A protein surface that mixes exposed hydrocarbon with charged side chains sets a binder two tasks: it must cover the nonpolar groups, and it must leave the charges either in water or paired with a partner. The ATP-cone domain of the transcriptional repressor NrdR from Xylella fastidiosa presents such a site, a largely helical face where valines and aromatic rings lie among arginines and aspartates.

Target sequence: PVIIKKDGGREAFDGRKLRTSFDRALQKRPVAEECIEMALRAVIHRLRMAGEREVPSIVVGEYVMAELRKLDHVGYVRFASVYRSFQDVAD

The binder is a three-helix minibinder of 83 residues, with this starting sequence: MYEKMAKVIRRLSKKLSEEEIENYMFDYFDDNFDEMKKEVVEYFEKNGPPGEISHYLEKFIEVAMEKYYEALSKKLKEIEKNN

All structures here are predicted, and every outcome is calculated from the modelled interface rather than measured. Each design is built on the best so far, the incumbent, and compared with it. Target residues are labelled as such; all others belong to the binder.

The first design combines N23D and I61V. N23, in helix 2, hydrogen-bonds to target R24, while I61, in helix 3, lies against target Y76, V77, A80, S81 and R84. The calculation is indifferent, and the starting design remains the incumbent. D23 forms a salt bridge with target R24, but valine, a carbon shorter than isoleucine, no longer reaches target Y76 or R84. The effects may cancel, or both may be small.

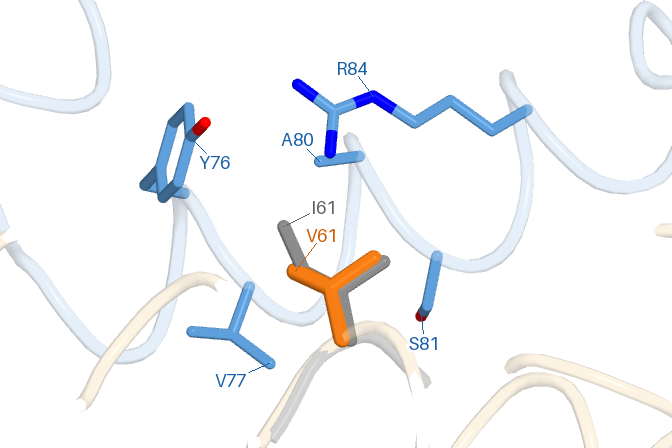
I61V, with the old side chain in gray, the new one in orange, and target Y76, V77, A80, S81 and R84 in blue. Throughout, dashed lines are the polar contacts of just the one model drawn; the description keeps to bonds found in a majority of the models.

Next come A6I and M65Y. A6, in helix 1, touches target V89, and M65, in helix 3, rests on target S81 and R84. This pair is disfavored and set aside. I6 adds contact with target D88, while Y65 leaves the methionine's partners to meet target S85 and hydrogen-bond to target D88. A rigid ring may fit less well than a flexible chain, although the added bulk at position 6 could also be responsible.

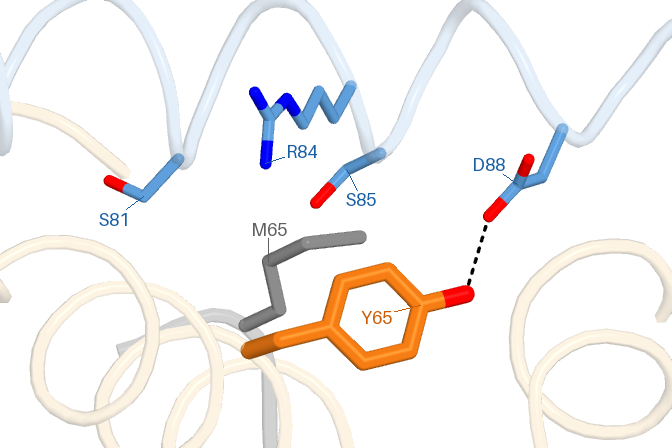
M65Y beside target S81, R84, S85 and D88.

The third design makes K15Y, E18R and F26Y. K15, in helix 1, has no lasting target contact. In helix 2, E18 leans on target F86, and F26 lies against target R24, R78 and V82, with a backbone hydrogen bond to that R78. The calculation favors this design, and all three mutations are carried forward. Y15 stays off the interface, R18 and Y26 keep the old packing partners, and the backbone bond disappears. Elsewhere A6, I9 and E22 gain contact with target D88, S85 and V82, respectively. A closer overall fit may explain the gain, but no single mutation can be credited.

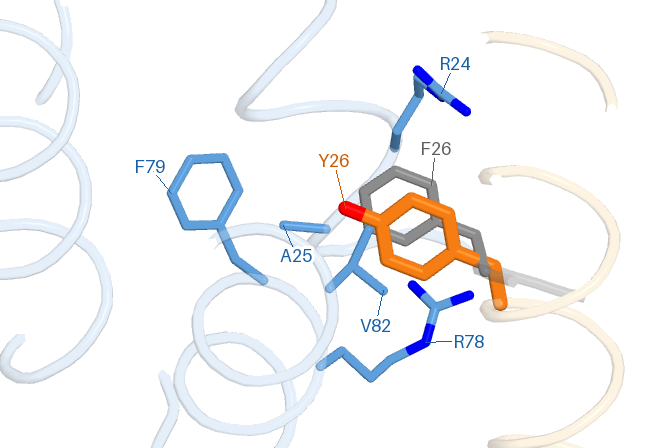
F26Y among target R24, A25, R78, F79 and V82.

S13L and S54D replace two serines: S13, in helix 1, has no steady partner on the target, and S54, in helix 3, only grazes target R69. The result is slightly favored and becomes the incumbent. D54 forms a salt bridge with target R69, and L13 brushes target V89. Nearby, R10 now meets that valine and hydrogen-bonds to the backbone of target D88 and V89. Either the new charge pair or the added anchoring of helix 1 could supply the small advantage.

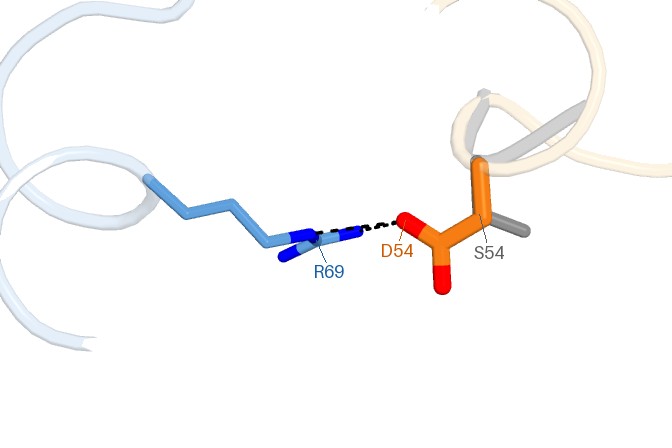
S54D next to target R69.

In helix 2, E22I replaces a glutamate that pairs with target R24 and touches target V82 and F86, while F29V replaces a ring lying on target V77 and R78. The calculation disfavors the design, so neither is kept. I22 retains the nonpolar contacts but cannot form the salt bridge, and V29 falls short of target V77. Like charges also approach, E3 near target D88 and R18 near target K6. Lost packing and poorer electrostatics plausibly share the cost.

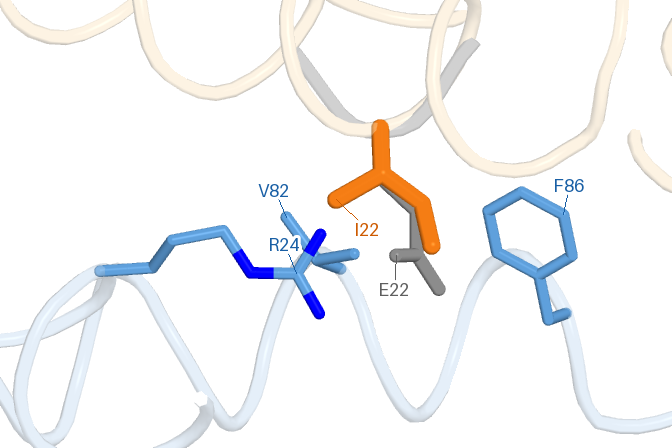
E22I with target R24, V82 and F86.

The sixth design alters helix 3 with D54E, Y56G and I61V. D54 pairs with target R69, Y56 has no stable target contact, and I61 spans the patch from target Y76 to R84. The ranking is essentially unchanged, and the incumbent stands. E54 preserves the salt bridge, suggesting that either acid can reach the flexible arginine. V61 again gives up target Y76 and R84, perhaps offset by a hydrogen bond from E58 to that tyrosine.

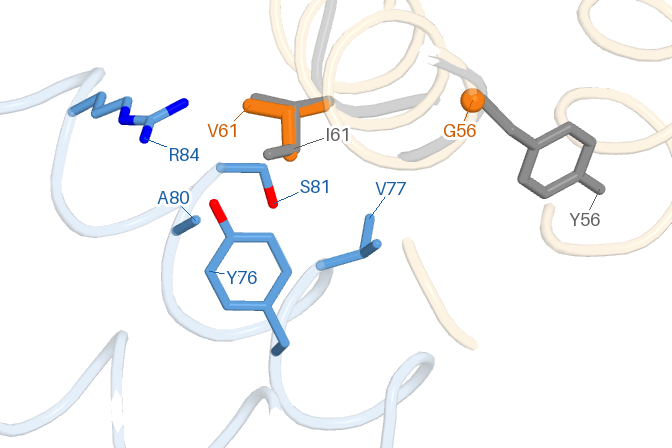
I61V and Y56G, shown with target Y76, V77, A80, S81 and R84.

R18E restores the original glutamate at a position touching target F86, and F60L replaces a helix 3 ring that meets target V77. Neither favored nor disfavored, this design is not adopted. Both new side chains keep those contacts, although I53 slips off target H73. Since reversing the charge does so little, position 18 probably serves target F86 through the hydrocarbon stem that arginine and glutamate share.

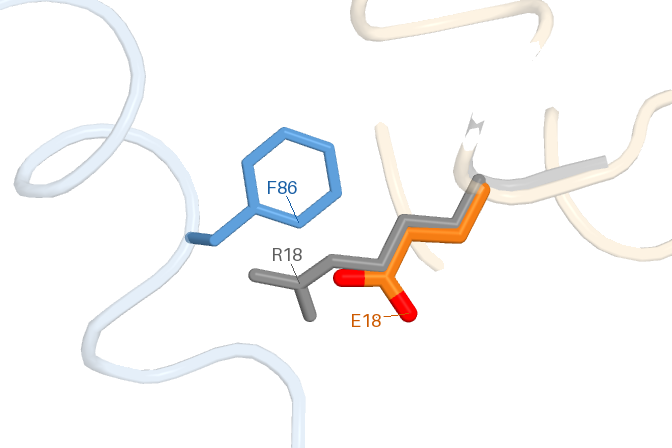
R18E beside target F86.

Y2L and Y68E exchange two tyrosines. In the incumbent, Y2 of helix 1 rests on target R84, while Y68 of helix 3 hydrogen-bonds to target S81 and packs against target S81 and V82. The calculation shows no preference, and both tyrosines stay. L2 only skims the target, and E68 keeps the hydrogen bond without the packing. Neither ring appears essential, though a new bond from R10 to the backbone of target D91 may compensate.

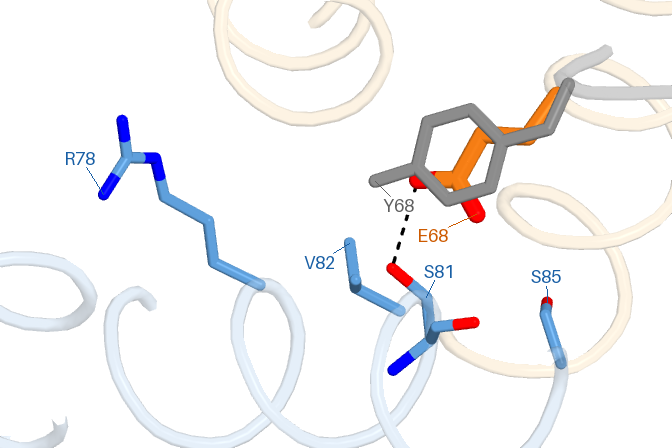
Y68E with target R78, S81, V82 and S85.

The ninth design joins E22Q, which neutralizes the partner of target R24, to I61V, which shortens the side chain spanning target Y76 to R84. It comes out level with the incumbent, which is retained. Q22 still touches target V82 and F86, and V61 covers its usual smaller patch. E19 now pairs with target R24, so a neighboring acid can apparently take over the salt bridge.

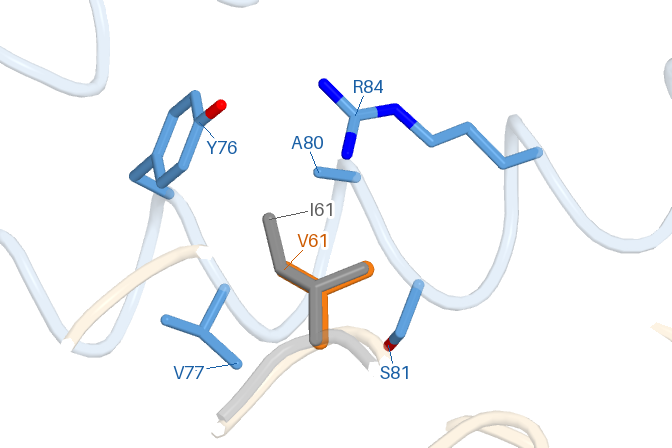
I61V against target Y76, V77, A80, S81 and R84.

M25K and I53N follow. M25, in helix 2, lies against target V82 and F86, and I53, in helix 3, touches target H73. The calculation strongly disfavors the design, and it is discarded. The binder can no longer be placed reliably on the target, so new contacts cannot be described. A likely cause is the cost of stripping water from a charged lysine to set it against valine and phenylalanine, though asparagine may also disturb packing or helix formation at position 53.

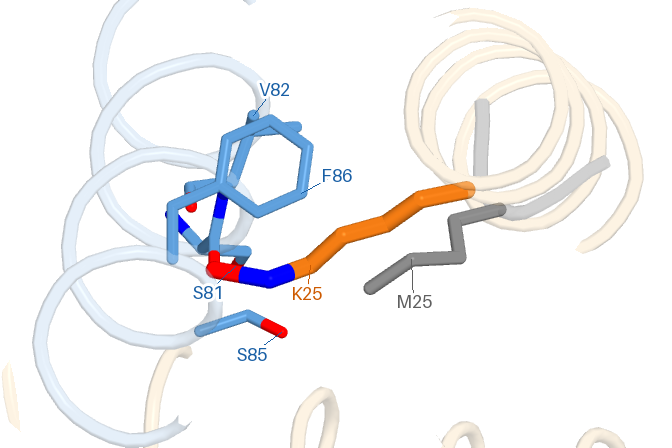
M25K, shown with target S81, V82, S85 and F86.

Another design carries Y2H, D30Y and Y68L. Y2 contacts target R84, D30 in helix 2 forms a salt bridge with target R78, and Y68 meets target S81 and V82. The outcome is a near tie, leaving the incumbent in place. H2 makes only glancing contact, Y30 turns to target K28, and L68 touches target S81 without a hydrogen bond. Y26 gains contact with target A25 and F79 and a backbone bond to target R78, which may balance the lost polar interactions.

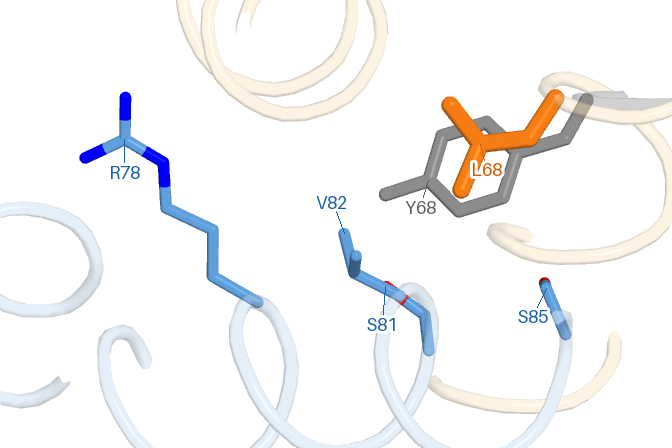
Y68L near target R78, S81, V82 and S85.

Y2G removes the side chain resting on target R84, and S73E adds a charge at a helix 3 position with no steady target contact. The calculation slightly favors the pair, and both enter the incumbent. G2 lies just within reach of target D88, and E73 remains off the interface. The contacts do not explain this modest gain.

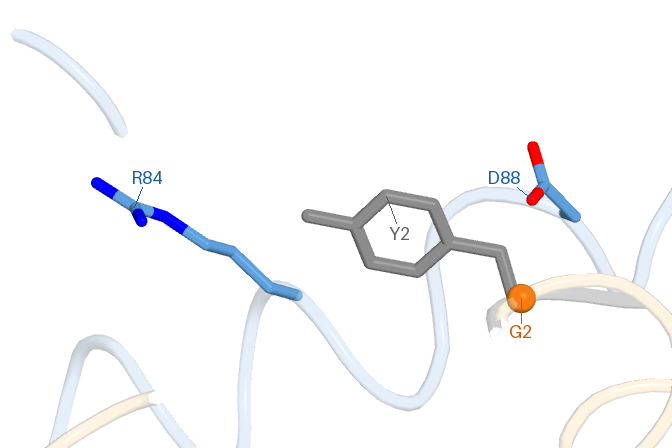
Y2G with target R84 and D88.

N23W and E58Q both change partners of arginines: N23 hydrogen-bonds to target R24, and E58, in helix 3, forms a salt bridge with target R84. The calculation finds little difference, and neither mutation is retained. W23 lies against target R24 while E19 pairs with its charge, and Q58 hydrogen-bonds to target R84, which I61 no longer touches. Arginine can accept a ring or an amide as a neighbor, so these may be roughly even trades.

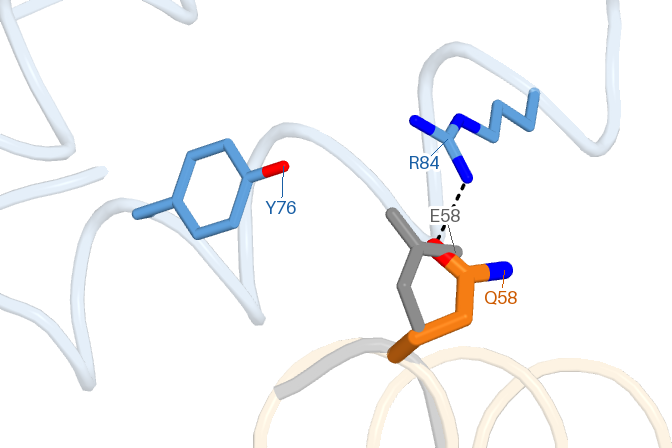
E58Q beside target Y76 and R84.

The fourteenth design places Y56G, Y68F and N82E in helix 3. Of the old residues only Y68 steadily engages the target, at its S81 and V82. This combination is disfavored and dropped. F68 keeps the packing but lacks the hydroxyl that bonds to target S81, and E22 loses target R24 and V82. The missing hydroxyl is an incomplete explanation, because the design with L68 holds level without it, as does an earlier design containing G56. The penalty may arise from the combination, perhaps with glycine loosening the helix.

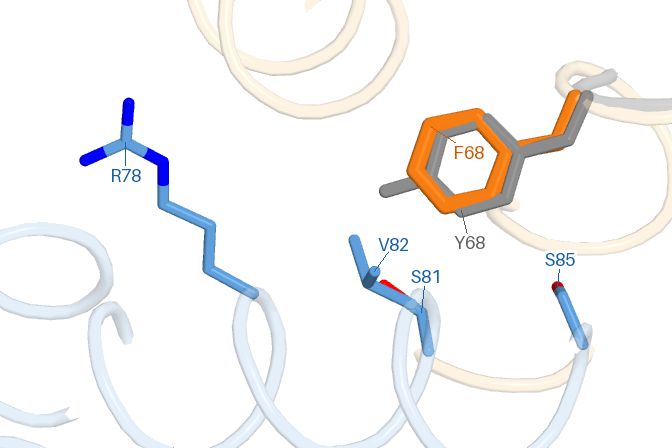
Y68F among target R78, S81, V82 and S85.

R10Y, L13V and F29W are made together. R10 bonds to the backbone of target D88 and V89, L13 brushes the same valine, and F29 covers target V77 and R78. The calculation rates the design about equal to the incumbent, which stays. Y10 touches target V89 and bonds to the backbone of target A90, while V13 loses contact. E22 releases target R24 as R18 pairs with target D91. W29 keeps the partners of phenylalanine; compared with V29, this suggests that the position benefits from a large side chain.

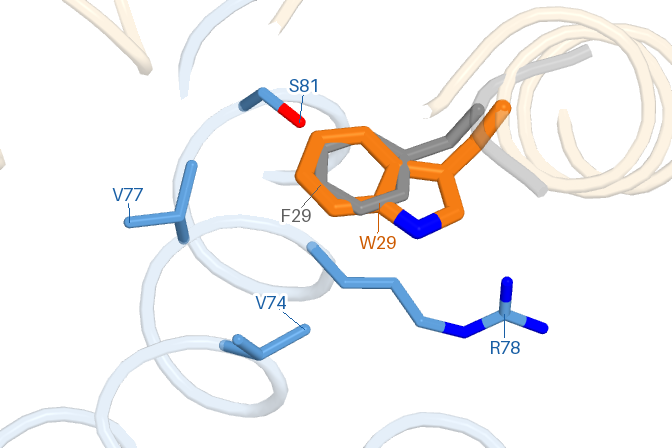
F29W with target V74, V77, R78 and S81.

Y26D replaces the ring lying across target R24, R78 and V82, and A64N enlarges a helix 3 residue that scarcely reaches target S81. The calculation leans neither way, so the incumbent is unchanged. D26 forms salt bridges with target R24 and R78 and a hydrogen bond with target Q27, while N64 takes over from Y68 in bonding to target S81. Between these arginines, charge pairing seems able to stand in for aromatic packing.

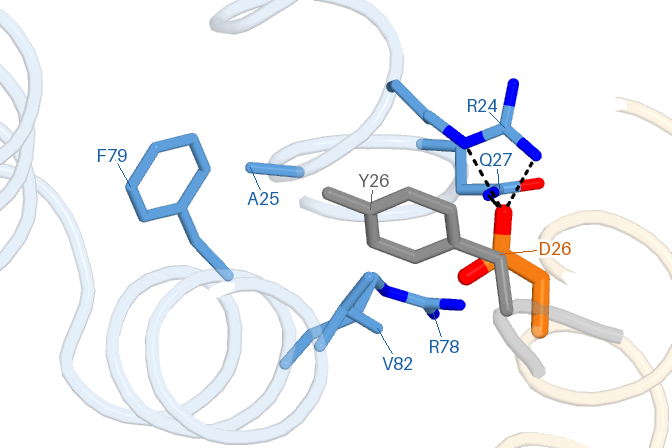
Y26D among target R24, A25, Q27, R78, F79 and V82.

A6V enlarges a residue touching target D88 and V89, while E22D shortens the acid that pairs with target R24 and contacts target V82 and F86. The calculation registers no appreciable change, and the mutations are not kept. V6 has the same partners as alanine, and D22 retains the salt bridge and target F86 while losing target V82. Small size changes appear tolerable here when the chemistry is preserved.

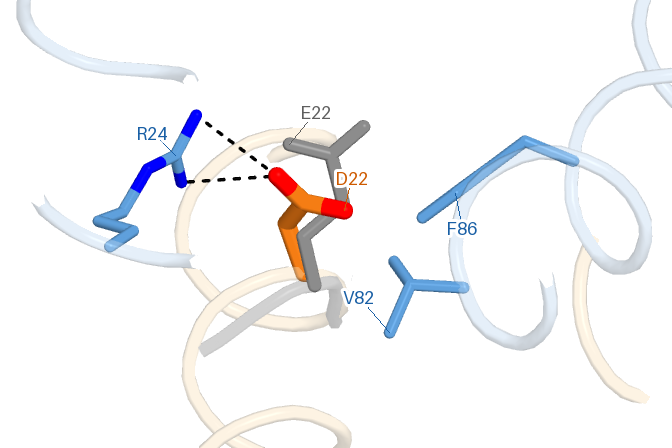
E22D beside target R24, V82 and F86.

The best design of the series is therefore the twelfth, carrying Y2G, S13L, K15Y, E18R, F26Y, S54D and S73E. The calculation strongly favors it over the start, and its interface is predicted with confidence.

Final sequence: MGEKMAKVIRRLLKYLSREEIENYMYDYFDDNFDEMKKEVVEYFEKNGPPGEIDHYLEKFIEVAMEKYYEALEKKLKEIEKNN

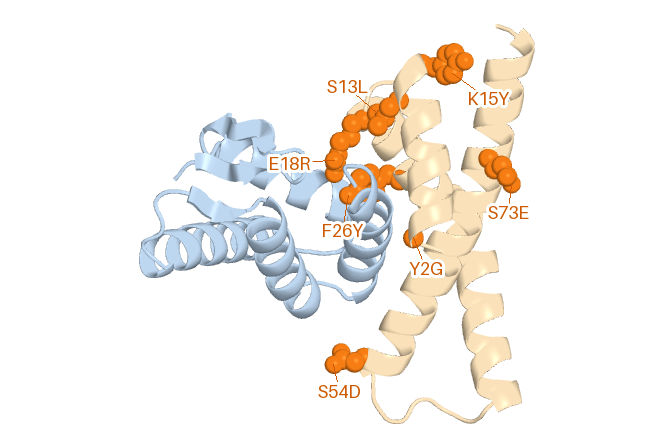
The final complex, with the target in pale blue, the binder in pale orange and side chains that differ from the start as orange spheres.

Against this target, the predictions favor a continuous nonpolar face. I9, I21 and M25 surround target F86, M25 and Y26 cover target V82, and F29, L57, F60 and I61 gather around target V77. Position 25 appears to need a hydrophobic side chain, position 29 a large ring, and position 65 perhaps a flexible chain such as methionine. Positions 60 and 61 tolerate somewhat smaller hydrophobic residues.

Around that face, the predictions favor partners for the arginines: an acid at position 54 for target R69, an acid at 22 or nearby for target R24, and tyrosine or aspartate at 26 between target R24 and R78. D30 and E58 pair with target R78 and R84 but appear replaceable, and position 2 needs no side chain. Because the mutations come in groups, the cautions apply to combinations: avoid trimming position 29 while removing the acid at 22, adding bulk at 6 and 65 together, or joining G56 with F68 and E82. Above all, the predictions favor keeping charged and polar groups out of positions 25 and 53.